The target is a TY-Chap N-terminal domain-containing protein from Knoellia subterranea: MIRDLDDRSFLIIRDGSSRAFVQFATRDDRVDAECISNANPTLARPADAAGELRLVELGWTPYTPTDPNWATSVALPATLDQTGRIADMCITALHEVYDVASPDALTYKAWQDPEPERASWDDDEPDEFGETPPPPDPGQNPLPLPDLGLAPE

The starting design is a 70-residue minibinder: PLSNRYAWLYAILLGVFGEFDEEAVEDMDFRMASDEDVEDFVAWLRERGRDDLADAVERRWRRYLAAAAQ

Backbone model:
Amino acid sequence: MIRDLDDRSFLIIRDGSSRAFVQFATRDDRVDAECISNANPTLARPADAAGELRLVELGWTPYTPTDPNWATSVALPATLDQTGRIADMCITALHEVYDVASPDALTYKAWQDPEPERASWDDDEPDEFGETPPPPDPGQNPLPLPDLGLAPE
Amino acid sequence: PLSNRYAWLYAILLGVFGEFDEEAVEDMDFRMASDEDVEDFVAWLRERGRDDLADAVERRWRRYLAAAAQ
Repeated sequence: MIRDLDDRSFLIIRDGSSRAFVQFATRDDRVDAECISNANPTLARPADAAGELRLVELGWTPYTPTDPNWATSVALPATLDQTGRIADMCITALHEVYDVASPDALTYKAWQDPEPERASWDDDEPDEFGETPPPPDPGQNPLPLPDLGLAPE
Repeated sequence: PLSNRYAWLYAILLGVFGEFDEEAVEDMDFRMASDEDVEDFVAWLRERGRDDLADAVERRWRRYLAAAAQ
């Protein structure tokens, strides 16, 4: 399946040696994308000033003390131009700014959070036929994405 | 070349964000692509059972090459 992520789904694609990553939080109505910044002490080769300028020029929103990653987002459903732009932003960040020479060593981690529990005790009451509503989706962690072609973490 | 290995990541990211269909194939930007990039992407699509899209990519690429040679 080409589209593998649903609401409450998260994906991290990471280079183990440089610790550079891009990550995604998928909702029904949008995808939030982030990439590692110099605020992360695990980053093996911090971006220099030219690299950070490049990230701004690509369209990444700069990190802050409370939001420590470069960020962007796209509303869903997205056009091909919009998703292509996000993909290019991620690839350029990894390759040009953080010196990830090839995707061969990239790994992924993915999961889906559970649905929130129902707030009312009435929500669990049996119906007139003795049937209760199904329990909230428990999510899945890890979420296997074999179609990515990347090794899991 | 670097671009052919990253074609996998590009296709994966397109698949994460939305539907990849024949209209998407017609809008693909081939300006930086090599034969190897396209062959790798086509193989990726065929492995996922999307021979319909793989054939569309091959047709689009051949049209691109013919136009670029003019």

The site comprises a helical face of the target from L80 to H95, strand residues including L11 and F24, the N-terminus, and the segments A101–L106 and L148–L150. All structures and binding outcomes here are predicted, not measured. Each variant is built on and compared with the parent, the best design so far.

The first variant carries W8R in binder helix 1 and E19R in the following loop. The starting design has no reliable placement, so the old contacts are unknown. The pair is expected to help greatly and is kept. Binder R19 hydrogen-bonds to the backbone of target A78 and rests on L80 and T83, while binder R8 grazes target D104. Arginine's reach and charge may suit this acidic target, though neither replacement is tested alone.

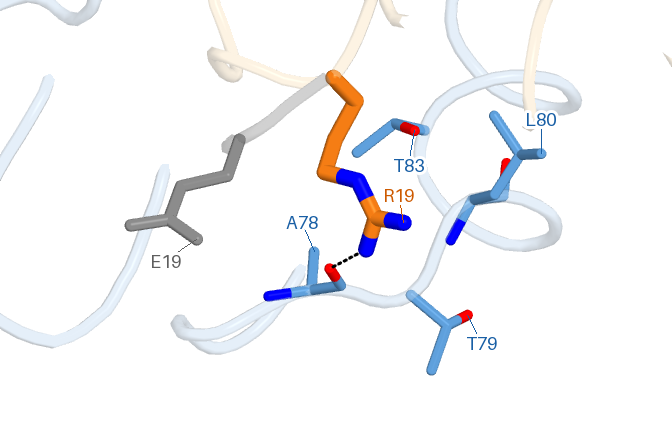
E19R, with the old side chain gray, the new one orange, and target A78, T79, L80 and T83 blue. The close-ups each come from a single predicted structure, whose polar contacts are dashed; only those that persist from model to model count as bonds in the text.

L9K and G18A replace a leucine lying against target I91, P103 and L106, and a glycine whose backbone hydrogen-bonds to target D4. They are expected to hurt badly. The binder loses its defined placement, plausibly because lysine brings charge into a nonpolar patch, although alanine could also strain the loop.

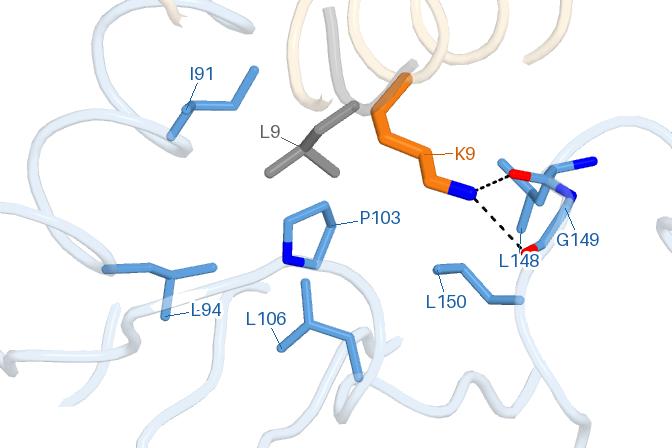
L9K beside target I91, P103 and L106.

L9A shortens the same leucine, and R19Y replaces the arginine touching target A78, L80 and T83. This variant is expected to hurt severely. No dependable complex forms; lost nonpolar packing and a lost hydrogen bond are both possible causes.

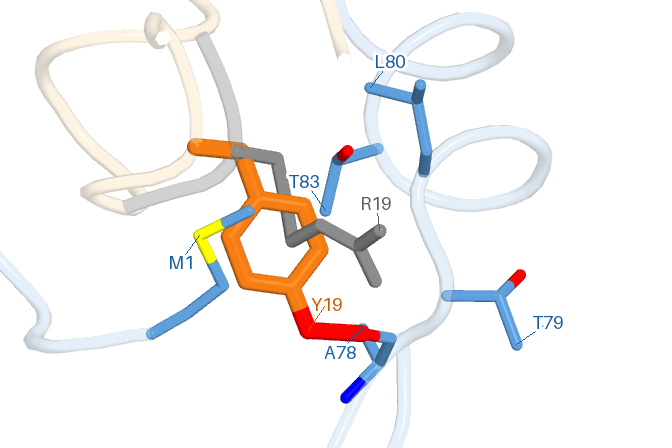
R19Y near target A78, L80 and T83.

Y10L changes a tyrosine resting on target A87 and I91, and R50Y an arginine that brushes target M1. Together they are expected to hurt greatly. Binder L10 keeps target I91 but not A87, and binder I12 leaves target G149. Binder Y50 gains packing and backbone hydrogen bonds with target M1 and I2, and binder L14 meets target T83, but these gains apparently cannot offset the losses along helix 1.

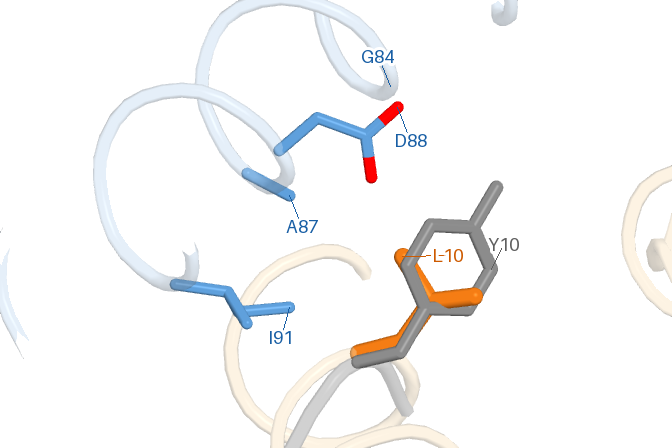
Y10L facing target G84, A87, D88 and I91.

In binder helix 2, E23F and A24V replace residues that both lean on target L80. The change is expected to hurt considerably. Neither new side chain holds a contact, although binder Y10 and L14 gain target G84 and T83, respectively, and binder D27 escapes the like charge of target D81. The added bulk may push helix 2 away.

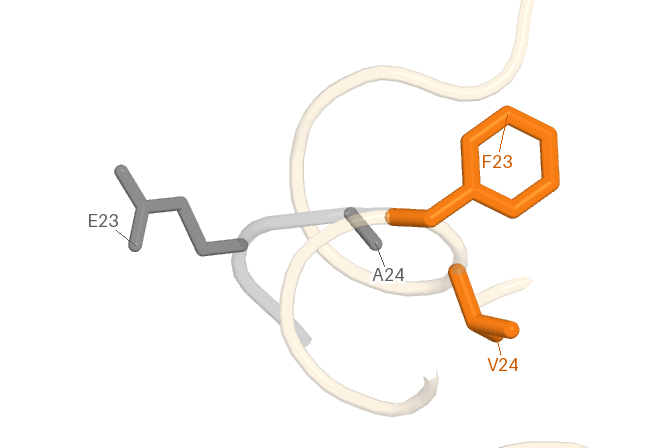
E23F and A24V, with the old binder overlaid on the new pose and no target residue close enough to draw.

Y10W, L13Y, E23R and R50Q come together. Binder Y10 and L13 share target A87 and I91, with L13 also reaching target F24; binder E23 meets target L80, and binder R50 skims target M1. The set is expected to hurt badly. The binding mode becomes uncertain, perhaps because larger rings crowd the target helix.

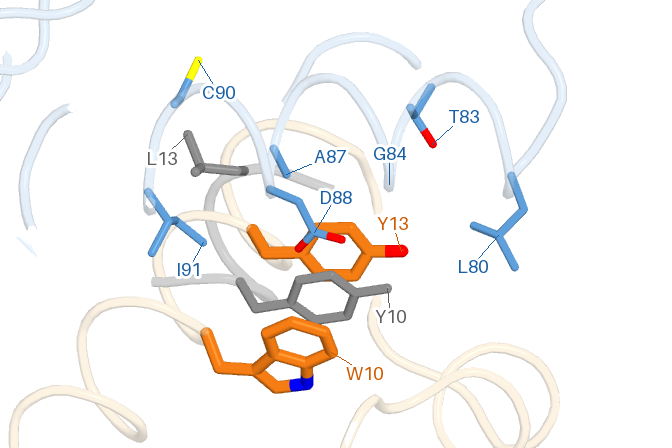
L13Y and Y10W opposite target G84, A87 and I91.

Y6K removes a ring that contacts target I91, H95 and P103 and hydrogen-bonds to the V100 backbone, while I12V trims a side chain lying on target L148–L150. These replacements are expected to hurt greatly. The binder finds no clear position, possibly because packing thins on two patches at once.

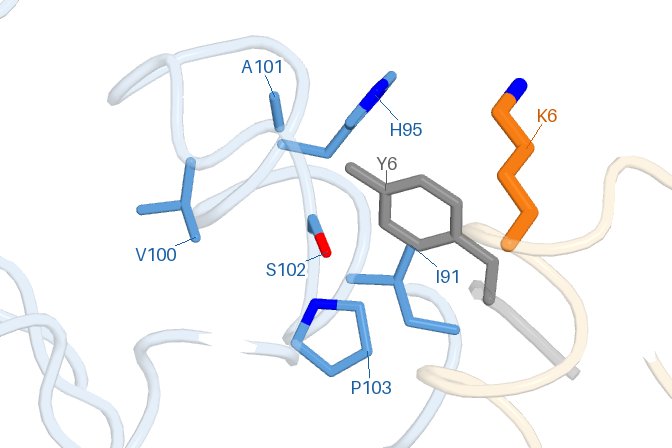
Y6K among target I91, H95, V100 and P103.

R5E alters a contact with target S102, and L13Q one with target F24, A87 and I91. The pair is expected to hurt severely, and no reliable arrangement emerges. A polar amide probably suits the nonpolar surroundings of position 13 poorly, though the charge reversal may contribute.

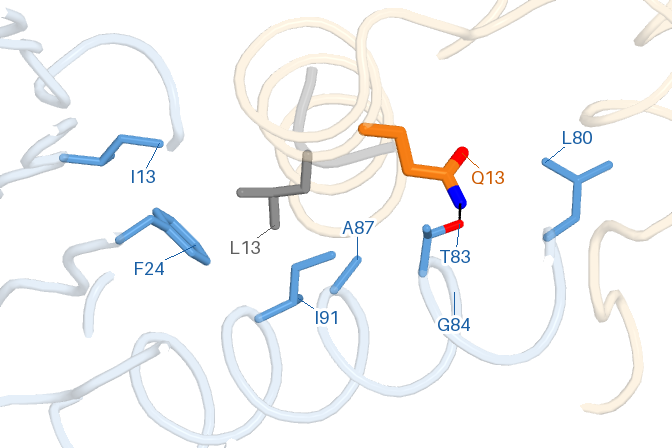
L13Q near target F24, A87 and I91.

Another variant combines L14K, R19L, L45F and R50L. Binder L14 lightly touches target L80, T83, G84 and A87; binder R19 bonds to target A78; binder L45 has no persistent contact; and binder R50 grazes target M1. The combination is expected to hurt badly and leaves the complex unresolved. Charge at position 14 or the loss of arginine's hydrogen bond could be responsible.

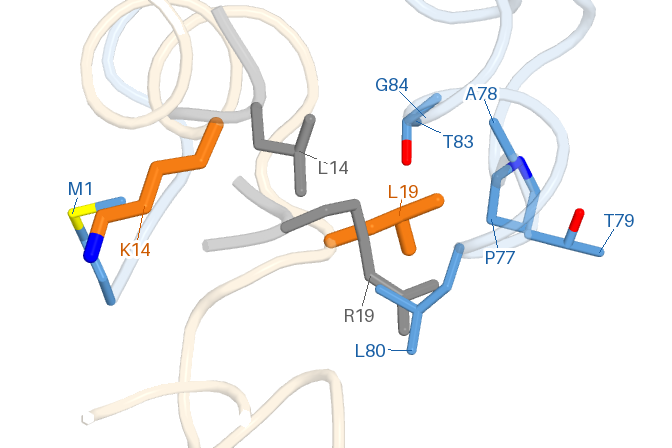
R19L and L14K beside target A78, L80, T83 and G84.

N4R and M32G replace residues with no lasting target contact. They are expected to help, and the variant becomes the parent. Neither new residue engages the target, so the contacts do not explain the gain.

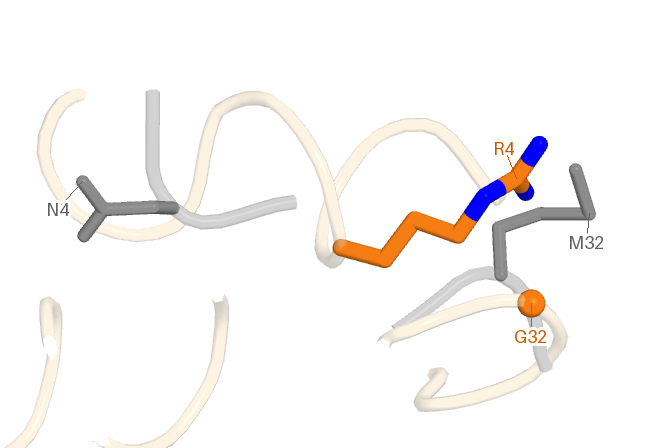
N4R and M32G, with the old binder overlaid on the new pose and no target residue close enough to draw.

R19W, D27N and W44F change an arginine spanning target A78–L80 and T83, an aspartate near target D81, and a tryptophan brushing target G149. This is expected to hurt greatly. The binder cannot be placed reliably; any relief of charge repulsion seems outweighed, perhaps by the loss of the arginine.

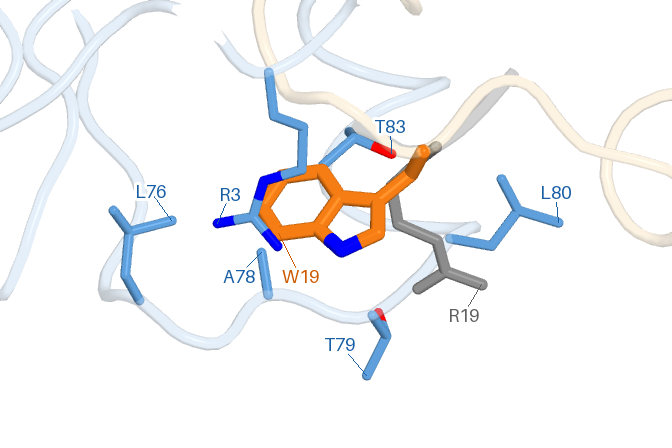
R19W next to target A78, T79, L80 and T83.

L9V shortens a contact with target I91 and L106, and F17S removes a ring set against target V31, V74, T83 and I86. The two are expected to hurt severely. No clear complex remains, probably because smaller side chains leave nonpolar surfaces uncovered.

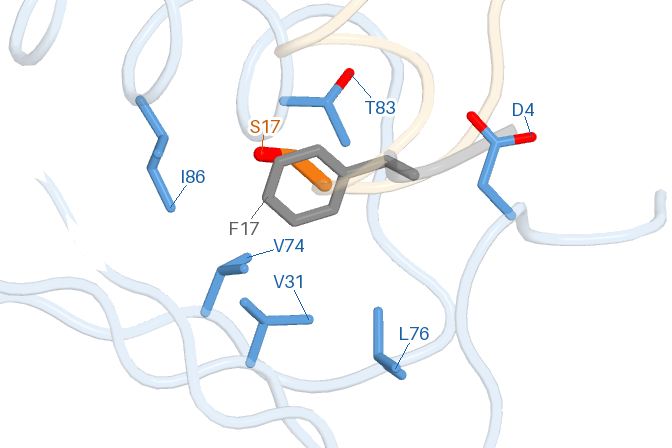
F17S among target V31, V74, T83 and I86.

L2V, R5M and L13E affect a leucine skimming target D88 and I91, an arginine now without a stable contact, and the leucine on target F24, A87 and I91. The variant is expected to hurt badly and has no settled placement. Burying a carboxylate at position 13 is the likeliest cause.

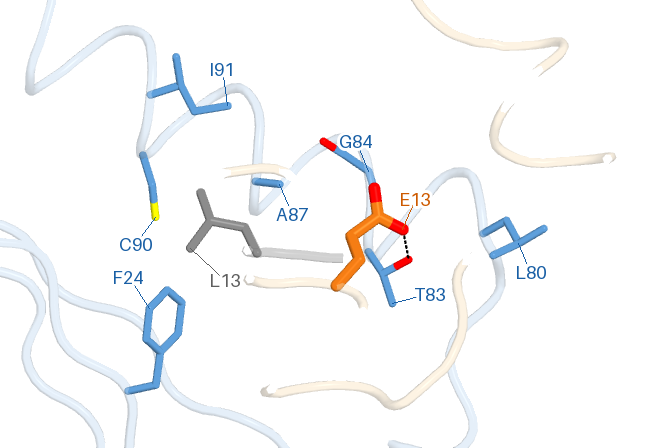
L13E facing target F24, A87 and I91.

R4N reverses an earlier replacement at a noncontacting position, alongside Y6D and V16F. Binder Y6 touches target I91, H95, V100, S102 and P103, whereas binder V16 only grazes target I2–L5, L11 and L148. The set is expected to help and is carried forward. Binder F16 settles against target I2, L5, L11 and F24, likely filling space that valine left open. Binder D6 merely brushes target I91 and binder F17 loses target V74, but binder R5 gains target S102, P103 and a hydrogen bond to the A101 backbone. Tyrosine at position 6 thus appears dispensable here.

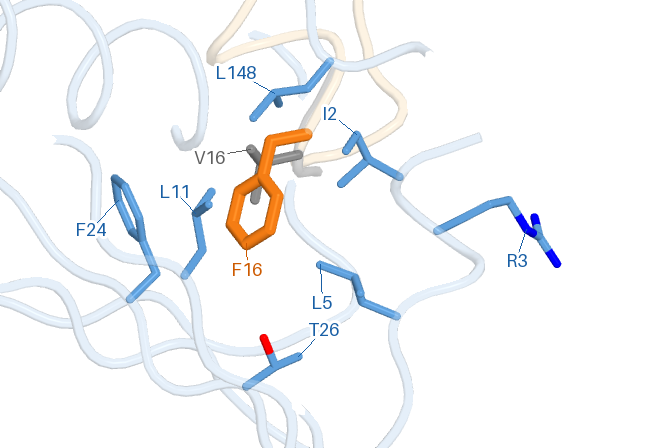
V16F among target I2, L5, L11 and F24.

R5A, D6P, L9F and F16M replace, in order, residues touching target H95 and A101–P103; I91, lightly; I91 and L106; and I2, L5, L11 and F24. They are expected to hurt greatly. Binder A5 keeps only target S102, binder M16 loses target I2 and L5, and binder F17 leaves target F24. Binder F9 adds target S102 and P103, which seemingly cannot repay the lost packing and the hydrogen bonds of position 5.

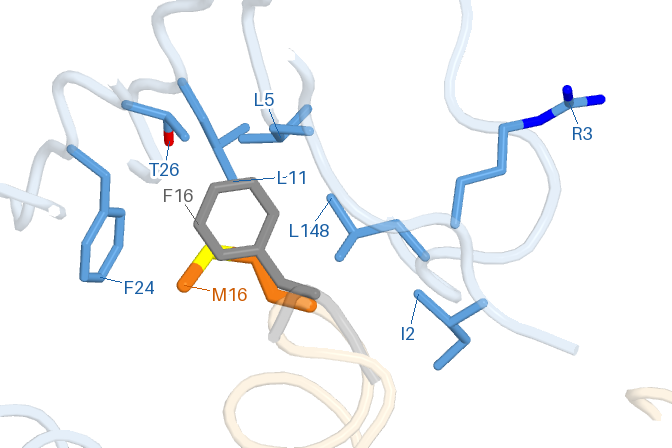
F16M beside target I2, L5, L11 and F24.

L13W, R19W and A24D change the leucine on target F24, A87 and I91, the arginine bonded to target A78, and an alanine just reaching target L80. Collectively they are expected to hurt severely. The binding mode is undefined; tryptophan may be too large for position 13, although the other replacements could also be at fault.

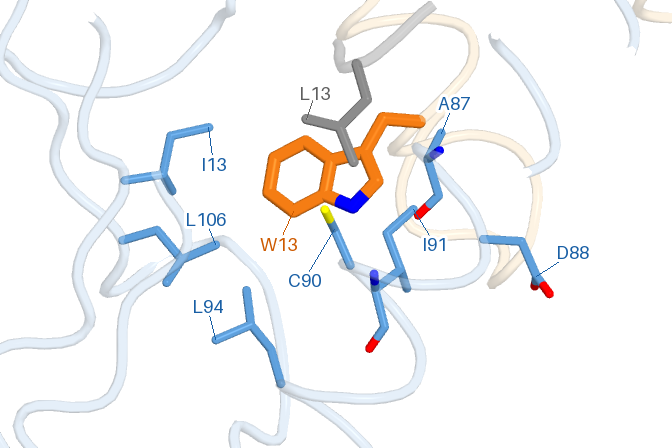
L13W near target I13, A87, C90 and I91.

L14V and A24I alter light contacts around target L80, while R48E replaces an arginine that hydrogen-bonds to the backbone of target D147 and rests on G149. The variant is expected to hurt badly, with no trustworthy placement. Glutamate cannot donate that bond and may repel target D147, and beta-branched residues may weaken the binder's helices.

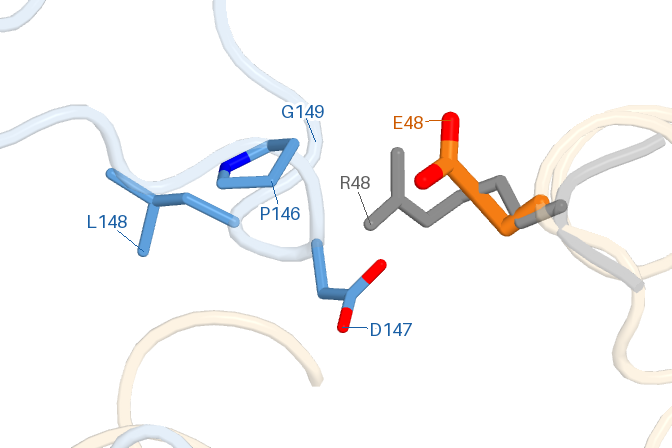
R48E alongside target P146, D147, L148 and G149.

P1S and Y64H change noncontacting residues, R5H the arginine on target H95 and A101–P103, and F17L the ring on target F24, V31, T83 and I86. These replacements are expected to help and are retained. Binder H5 keeps the backbone bond to target A101 and packing on S102 and P103, while binder D6 now hydrogen-bonds to target H95. Binder L17 holds the ring's contacts except target V31, and binder R19 shifts from target L80 and T83 to M1. Helix 1 may fit more comfortably, but no single replacement can be credited.

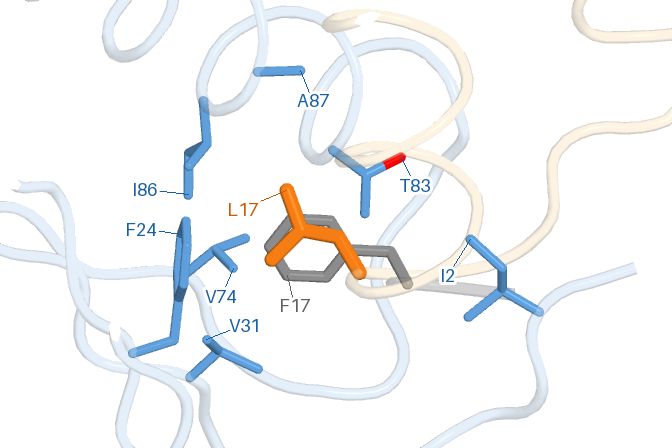
F17L among target F24, V31, T83 and I86.

This variant is the best overall. Its accumulated replacements, P1S, R5H, Y6D, W8R, V16F, F17L, E19R, M32G and Y64H, are expected to help greatly relative to the start and give a confidently modelled interface. Its sequence is: SLSNHDARLYAILLGFLGRFDEEAVEDMDFRGASDEDVEDFVAWLRERGRDDLADAVERRWRRHLAAAAQ

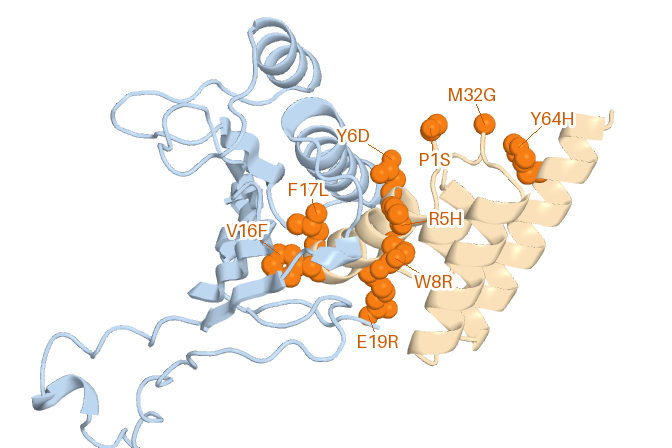
The final complex, with the target pale blue, the binder pale orange, and side chains that differ from the start as orange spheres.

The predictions favor a nonpolar face on binder helix 1, although each position's role is inferred from combined replacements. Binder L9, Y10 and L13 surround target I91, binder I12 covers target L148–L150, and binder L14 meets target T83. Binder position 16 favors an aromatic ring against target L5, L11 and F24, and position 17 a sizeable nonpolar side chain, leucine or phenylalanine. Polar residues suit the rim, where binder H5 bonds to target A101, binder D6 bonds to target H95, and binder R8 forms a salt bridge with target D104. Binder R19 is worth keeping, since every variant replacing it fares much worse, though its contacts shift. The predictions disfavor variants that put charged, polar, smaller or aromatic residues in place of binder L9 or L13, serine at binder position 17, glutamate at 48, or extra bulk at 23 and 24.